The target is a FadR family transcriptional regulator.

Target sequence: MGKLMTQRSDRPSKRTGTKLHPIAETLQAANTGVAQAVVNRILDLVRTGMLRSGDRLPSERELIEILNISRPSLREAIRALSTLGVVDSRHGGGAYITSLDARTLLAPLDFFLSLTPSNLADVFESRRIIEIEIARKAAVNAGDADVEALNGMLVAHENVLADPVGFRILDAQFHGRLWHMSGNTVLDRIAYGLYNMGLDVRRRATEDIALIRRSLGEHKRIVRAVADHDAVGAAEAMSAHLDHIEESTRAMIESDVAALSRISALRR

Starting nanobody sequence, numbered sequentially along the chain: EVQLVESGGGLVQAGESLRLSCAASGSISDFGSVGWYRQPPGKQREGVAAITFMGYIIYAESVKGRFAISKANAKNTVYLQMNSLRPEDTAVYYCKVSTPSDDYWGQGTQVTVSS

Predicted starting complex, target first:
Amino acid sequence: MGKLMTQRSDRPSKRTGTKLHPIAETLQAANTGVAQAVVNRILDLVRTGMLRSGDRLPSERELIEILNISRPSLREAIRALSTLGVVDSRHGGGAYITSLDARTLLAPLDFFLSLTPSNLADVFESRRIIEIEIARKAAVNAGDADVEALNGMLVAHENVLADPVGFRILDAQFHGRLWHMSGNTVLDRIAYGLYNMGLDVRRRATEDIALIRRSLGEHKRIVRAVADHDAVGAAEAMSAHLDHIEESTRAMIESDVAALSRISALRR
Amino acid sequence: EVQLVESGGGLVQAGESLRLSCAASGSISDFGSVGWYRQPPGKQREGVAAITFMGYIIYAESVKGRFAISKANAKNTVYLQMNSLRPEDTAVYYCKVSTPSDDYWGQGTQVTVSS
């Protein structure tokens, strides 16, 4: 960042040349985040309502002049805001504040949750807390179109019983629909992140056709309760499904550990 | 196959308590969940409370804080403690056991709460 940012002192008349020298060194070190400072200022303007959905930002040239920053620093800030879903930028078309919807703004959370190490029990405890309540809400909120979509997914599941990759794709779509039906975009996004934690470990458990068939039966029980607007039954069915997935995943891990121990012992 | 027999229903005054019991006469799967449903007069059957296989407890909002579900595994028995009963709690109460493949229902026990 070719920054030569000169910070304006609030009280320059009270400074001595010696004190200003150590202060200047501190300010120079702080300047490593010029792009981040611009990001934070624009976010503050959005948070306070001074910039609203659909508003156009001043041009790059205007922002460079107003903020007294380099063009690369401004472009870095705009790219960061675009990645956060706050700004939509098109070449030659300017930069605009987006719709600021929760799905877009929370997308980076899914990625960071997938990187966090955690044990299996913690993941499934968290999934139960969130997804049981989602299932309850889905049963309360379900309309005829939702029920029809869920039943269509069950039919699709039957066509992939011998196809673990297809089953995993449809499983994600099935759960994603239920999360959406909760009517709470924050719960939806959190559930997505939790679902993806430990996915590699669960992947091997989902290659067993008997476990795939059991999961289909569990999905059918969830959809039946949702279609009947049975909030207690939907929560129960989801909890039972998560219990079975956790147990199957644990069993696969234990089997893998035992096999690796035998191989290690043979090589010694 | 599981057979379920409910008991403990009856006629009580508003504000009183009842304890329902559900005895299972066959083996309950380790992966089963247990619960209580009720059918008020002229209405559809609704879920009241459940205990999942792993022990997570679920209540309907209308009974949360007043009802308590429990089980005694050694006795193959599920209980519903119903406190602070209200006239709208009047219903036939059914015990339910769910396995991964099947649901089993009791015959029901009548609970009537007079004002």

All structures and binding outcomes described here are computed, and none has been measured in an experiment.

Step 1 makes the replacement F53L in CDR2 of the binder, where F53 only grazes target D243. Predicted affinity is essentially unchanged. L53 makes the same marginal contact, while its neighbor M54 loses its packing and its backbone hydrogen bond with D243. The aromatic ring appears to contribute little at this stage, and the parent sequence keeps F53.

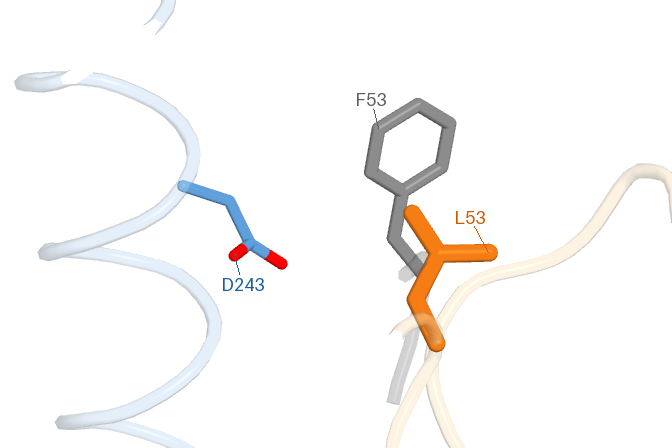
The F53L replacement is shown beside target D243, with the old side chain in gray, the new one in orange and the target in blue. Dashes in these pictures mark polar contacts in a single prediction; the text follows the consensus of the predictions, so the two can differ.

Step 2 tests I58R, also in CDR2. Binder I58 lies against V232, A235 and E236 on a target helix. The variant ranks far lower, and no reliable bound arrangement emerges. Arginine could in principle pair with E236, but a long, charged side chain probably cannot reproduce the close fit of isoleucine against valine and alanine. I58 is retained.

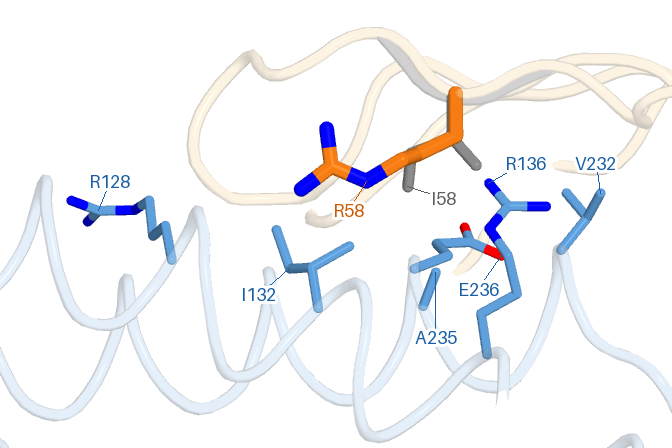
The I58R variant is overlaid on the parent's pose, with target R128, I132, R136, V232, A235 and E236.

Step 3 introduces S33T in CDR1. Binder S33 rests against target E236 and forms a hydrogen bond with it. The replacement is predicted to impair binding severely, and the nanobody can no longer be placed with confidence. Threonine keeps the hydroxyl but adds a methyl group close to the backbone, which suggests that there is little spare room beside E236. The parent sequence is unchanged.

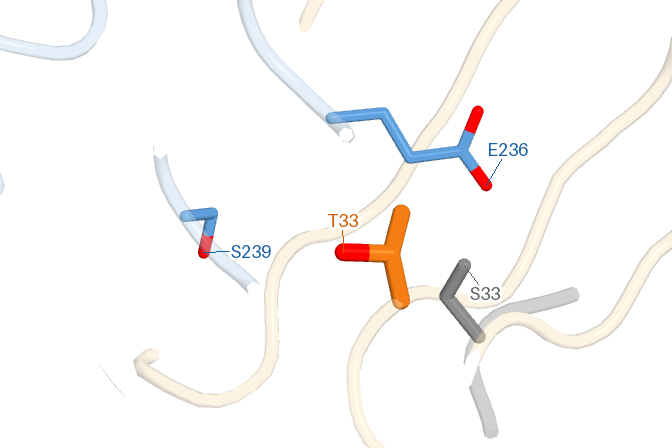
S33T is shown with target E236 and S239.

In step 4, A50R alters a small CDR2 residue of the binder that also contacts target E236. Predicted affinity falls sharply, and the model gives no dependable complex. The likely explanation is steric: a space that suits a methyl group may be unable to hold arginine, however complementary its charge is to the glutamate. A50 stays.

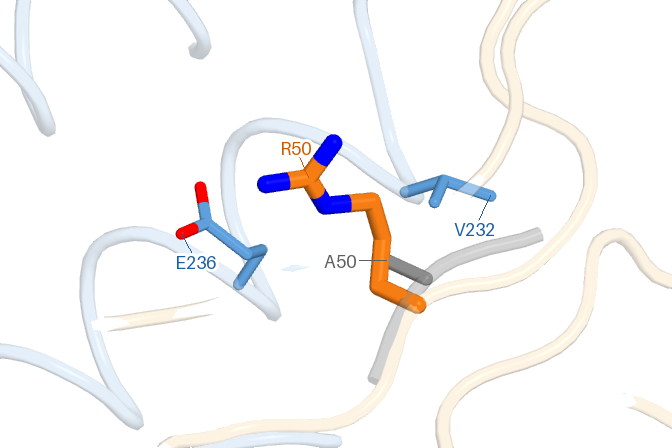
A50R is shown with target V232 and E236.

Step 5 examines Y56F in CDR2, where the binder's tyrosine leans on target I132. This variant ranks lower than the parent sequence. F56 still touches I132, so the contacts do not account for the decline. Since only the hydroxyl is removed, a polar end on this side chain may be useful. The replacement is not carried forward.

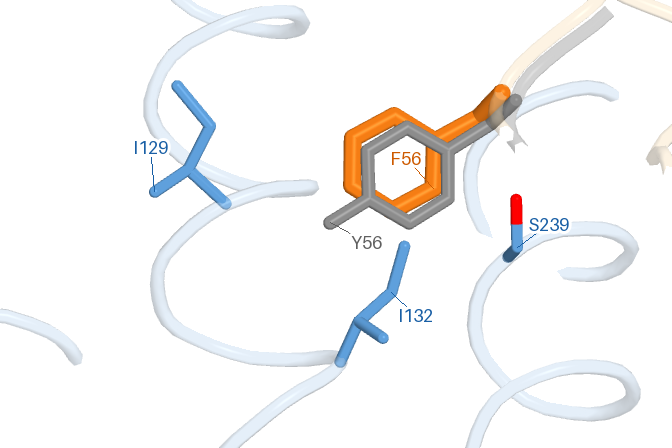
Y56F is shown with target I129, I132 and S239.

Step 6 returns to binder S33, the hydrogen-bond partner of target E236, with S33K. The modelled interface deteriorates badly, leaving the binding geometry uncertain. Lysine offers a positive charge to the glutamate, but it is much longer than serine. As with threonine, the added bulk is the probable obstacle, and serine is kept.

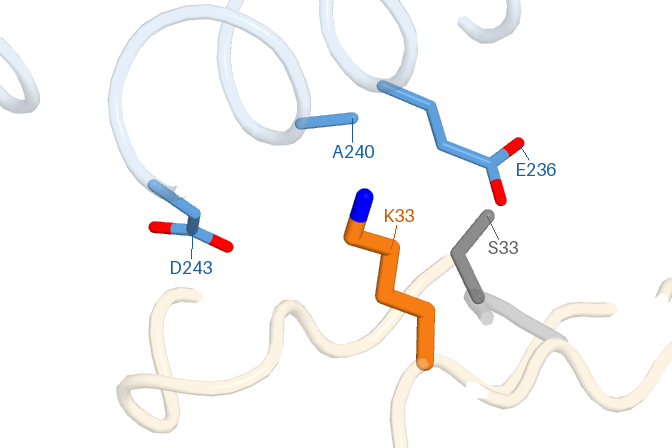
S33K is shown with target E236, A240 and D243.

Step 7 applies I58L to the binder residue that covers target V232, A235 and E236. Predicted affinity is much lower, and no trustworthy pose is found. Leucine matches isoleucine in size and hydrophobicity but branches one carbon farther from the backbone. Taken with I58R, this suggests that the site depends on the particular shape of isoleucine, and that nonpolar character alone is insufficient. The parent sequence retains I58.

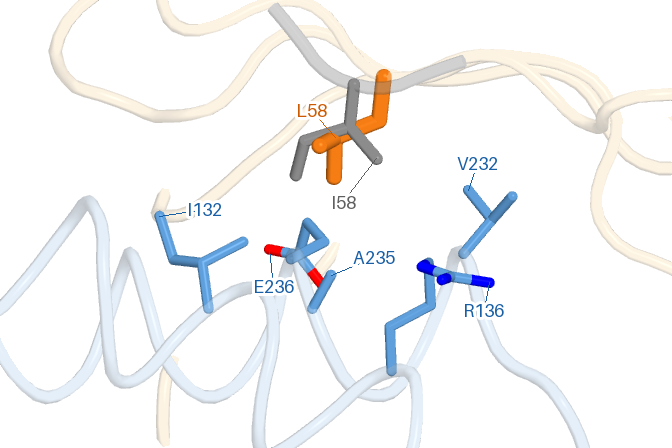
I58L is shown with target I132, R136, V232, A235 and E236.

Step 8 makes the replacement S33L, again at the binder serine that hydrogen-bonds to target E236. The design ranks far below the parent sequence and has no well-defined placement on the target. Leucine both removes the hydroxyl and adds volume. Polar, charged and nonpolar substitutes have now given the same result, and all are larger than serine, so limited space is the simplest shared explanation. S33 remains.

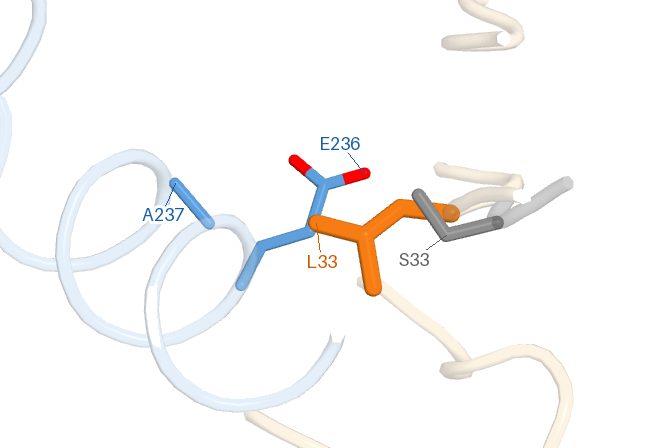
The S33L variant is overlaid on the parent's pose, with target E236 and A237.

Step 9 moves to CDR3 with D103W. Binder D103 makes only a glancing contact with target R221. The change is predicted to weaken binding greatly, and the resulting complex is too uncertain to interpret. So light a contact does not readily explain the size of the effect. The aspartate may provide a useful negative charge near the target's arginines, or the bulky indole may disturb the loop. D103 is kept.

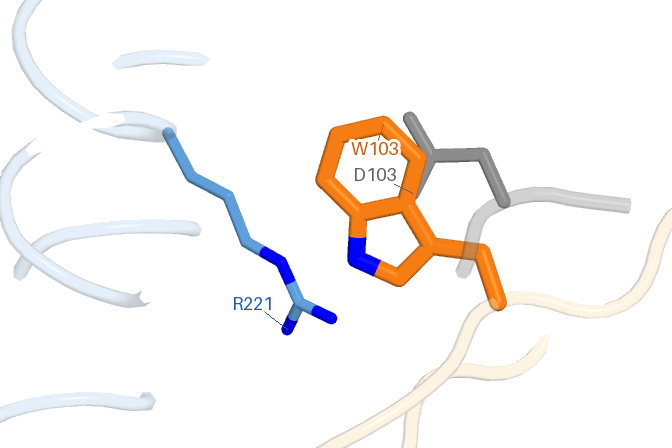
D103W is shown with target R221.

Step 10 tests G32P in CDR1, where the binder's glycine has no persistent contact with the target. The replacement is predicted to improve binding. P32 has no persistent contact either, so direct interactions do not explain the gain. Proline restricts the backbone far more than glycine does, and it may hold the loop in a shape that presents the adjacent S33 to target E236. The G32P variant becomes the parent sequence.

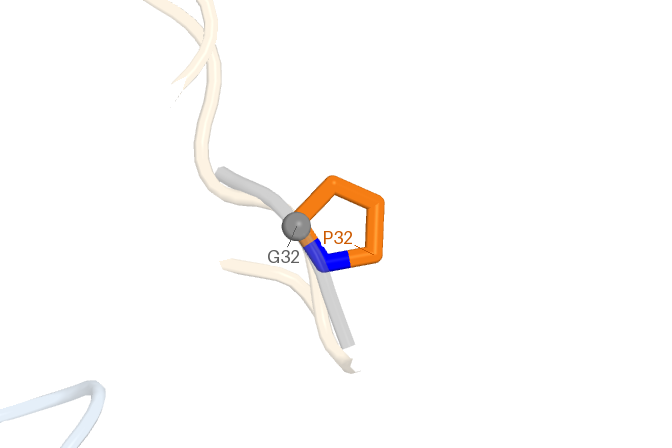
G32P is shown on the binder, with no target residue near enough to be drawn.

Step 11 introduces T52P in CDR2, at a binder threonine that sits against target S239. The modelled interface deteriorates markedly. P52 still meets S239, but binder Y56 loses the contact it makes with target R128 in the current parent sequence. Proline removes both the hydroxyl and the backbone amide hydrogen, and it may distort the CDR2 turn enough to shift residue 56. T52 is retained.

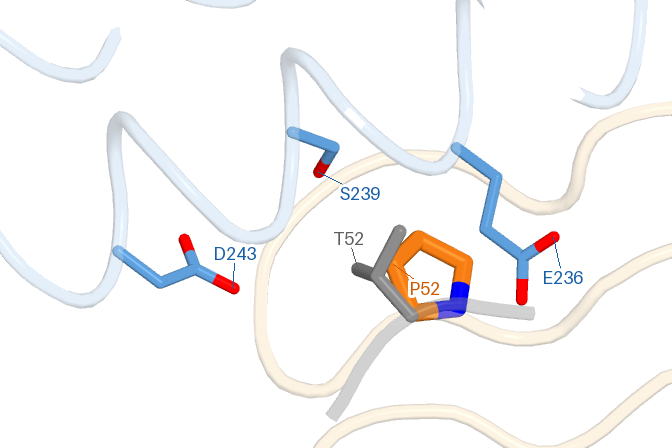
T52P is shown with target E236, S239 and D243.

In step 12, Y56R replaces the binder tyrosine that now lies against target R128. Predicted affinity is higher. R56 packs against both R128 and D243 of the target and forms a salt bridge with D243, although this puts its positive charge close to that of R128. Other contacts shift as well: binder T52 moves from S239 to E236, I58 gains contact with I132, and D103 loses a salt bridge that it makes with R221 in the parent sequence. The new ion pair and added packing plausibly outweigh that loss and the repulsion. The order of arginine, then tyrosine, then phenylalanine is consistent with a preference for a polar end at this position. Y56R joins G32P in the parent sequence.

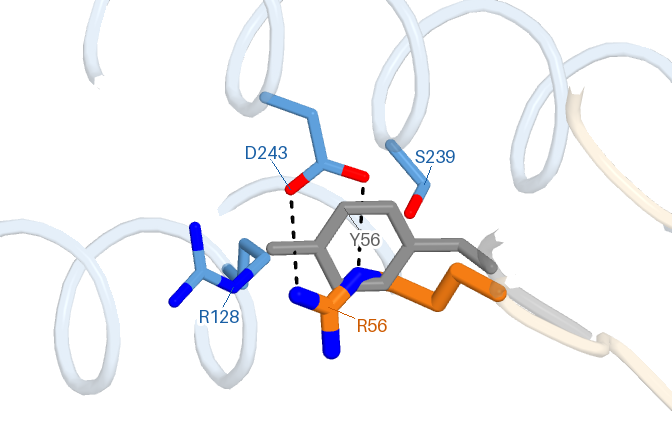
Y56R is shown with the previous binder overlaid on the new pose, alongside target R128, S239 and D243.

Step 13 examines S101V in CDR3, where the binder's serine just brushes target R224. The variant ranks about level with the parent sequence. V101 is equally peripheral to R224, which suggests that neither a hydroxyl nor a small nonpolar group has much to engage here. S101 stays.

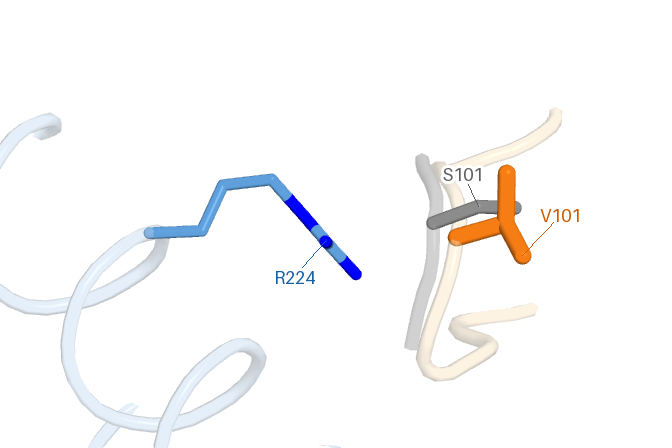
S101V is shown with target R224.

Step 14 makes the replacement T99D, also in CDR3. Binder T99 forms a backbone hydrogen bond with target R224. The modelled interface improves. D99 preserves that bond, and binder P32 now packs against target R221. No salt bridge from D99 appears, so the benefit may come from a general attraction to the positively charged R221 and R224, from a small repositioning that brings CDR1 closer, or from both. T99D is carried forward.

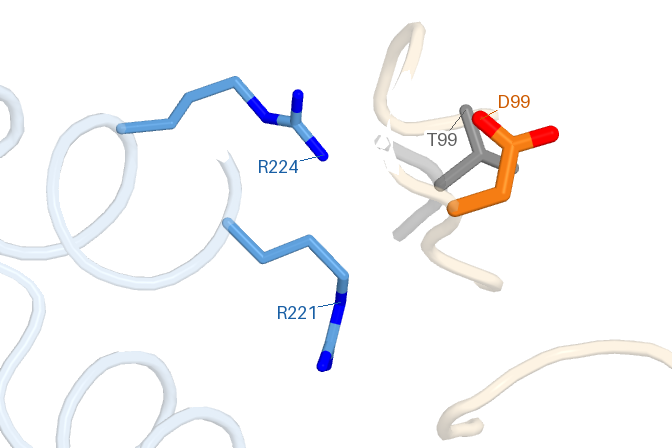
T99D is shown with target R221 and R224.

The best design overall is G32P/Y56R/T99D. It ranks far higher than the starting nanobody, and its interface is predicted with confidence.

Final sequence: EVQLVESGGGLVQAGESLRLSCAASGSISDFPSVGWYRQPPGKQREGVAAITFMGRIIYAESVKGRFAISKANAKNTVYLQMNSLRPEDTAVYYCKVSDPSDDYWGQGTQVTVSS

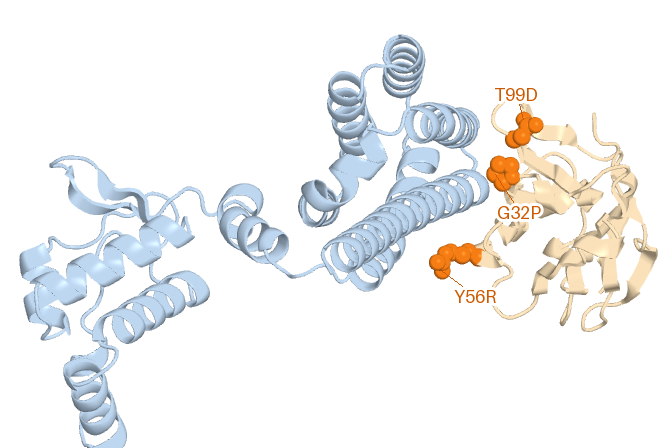
The whole final complex is shown with the target in pale blue, the binder in pale orange and the side chains that differ from the start as orange spheres.

For this largely helical target surface, the predictions favor a binder that fits closely around target E236 and complements the charges on either side. At the center, they favor small residues at binder positions 33 and 50, with the serine at 33 hydrogen-bonding to target E236 and R221. Isoleucine is preferred at 58, against target I132, V232, A235 and E236, and threonine at 52, against E236 and A240. Binder Y37 hydrogen-bonds to target D230 and the backbone of Y59 to R136, although neither position is varied.

On the acidic side, the predictions favor arginine at binder position 56 to pair with target D243, while M54 lies along D243 and E247. On the basic side, they favor an acidic CDR3, with aspartate at 99 and 103. In the final model, D103 forms a salt bridge with target R224, the backbones of D99, P100 and D102 hydrogen-bond to the same arginine, and S98 hydrogen-bonds to both R221 and R224. Proline is favored at 32, possibly because it stiffens CDR1, whereas positions 53 and 101 tolerate the modest changes tried.

The predictions argue against enlarging binder residues 33 or 50, even to place a positive charge next to E236. They also disfavor leucine or arginine at 58, proline at 52, phenylalanine at 56 and tryptophan at 103.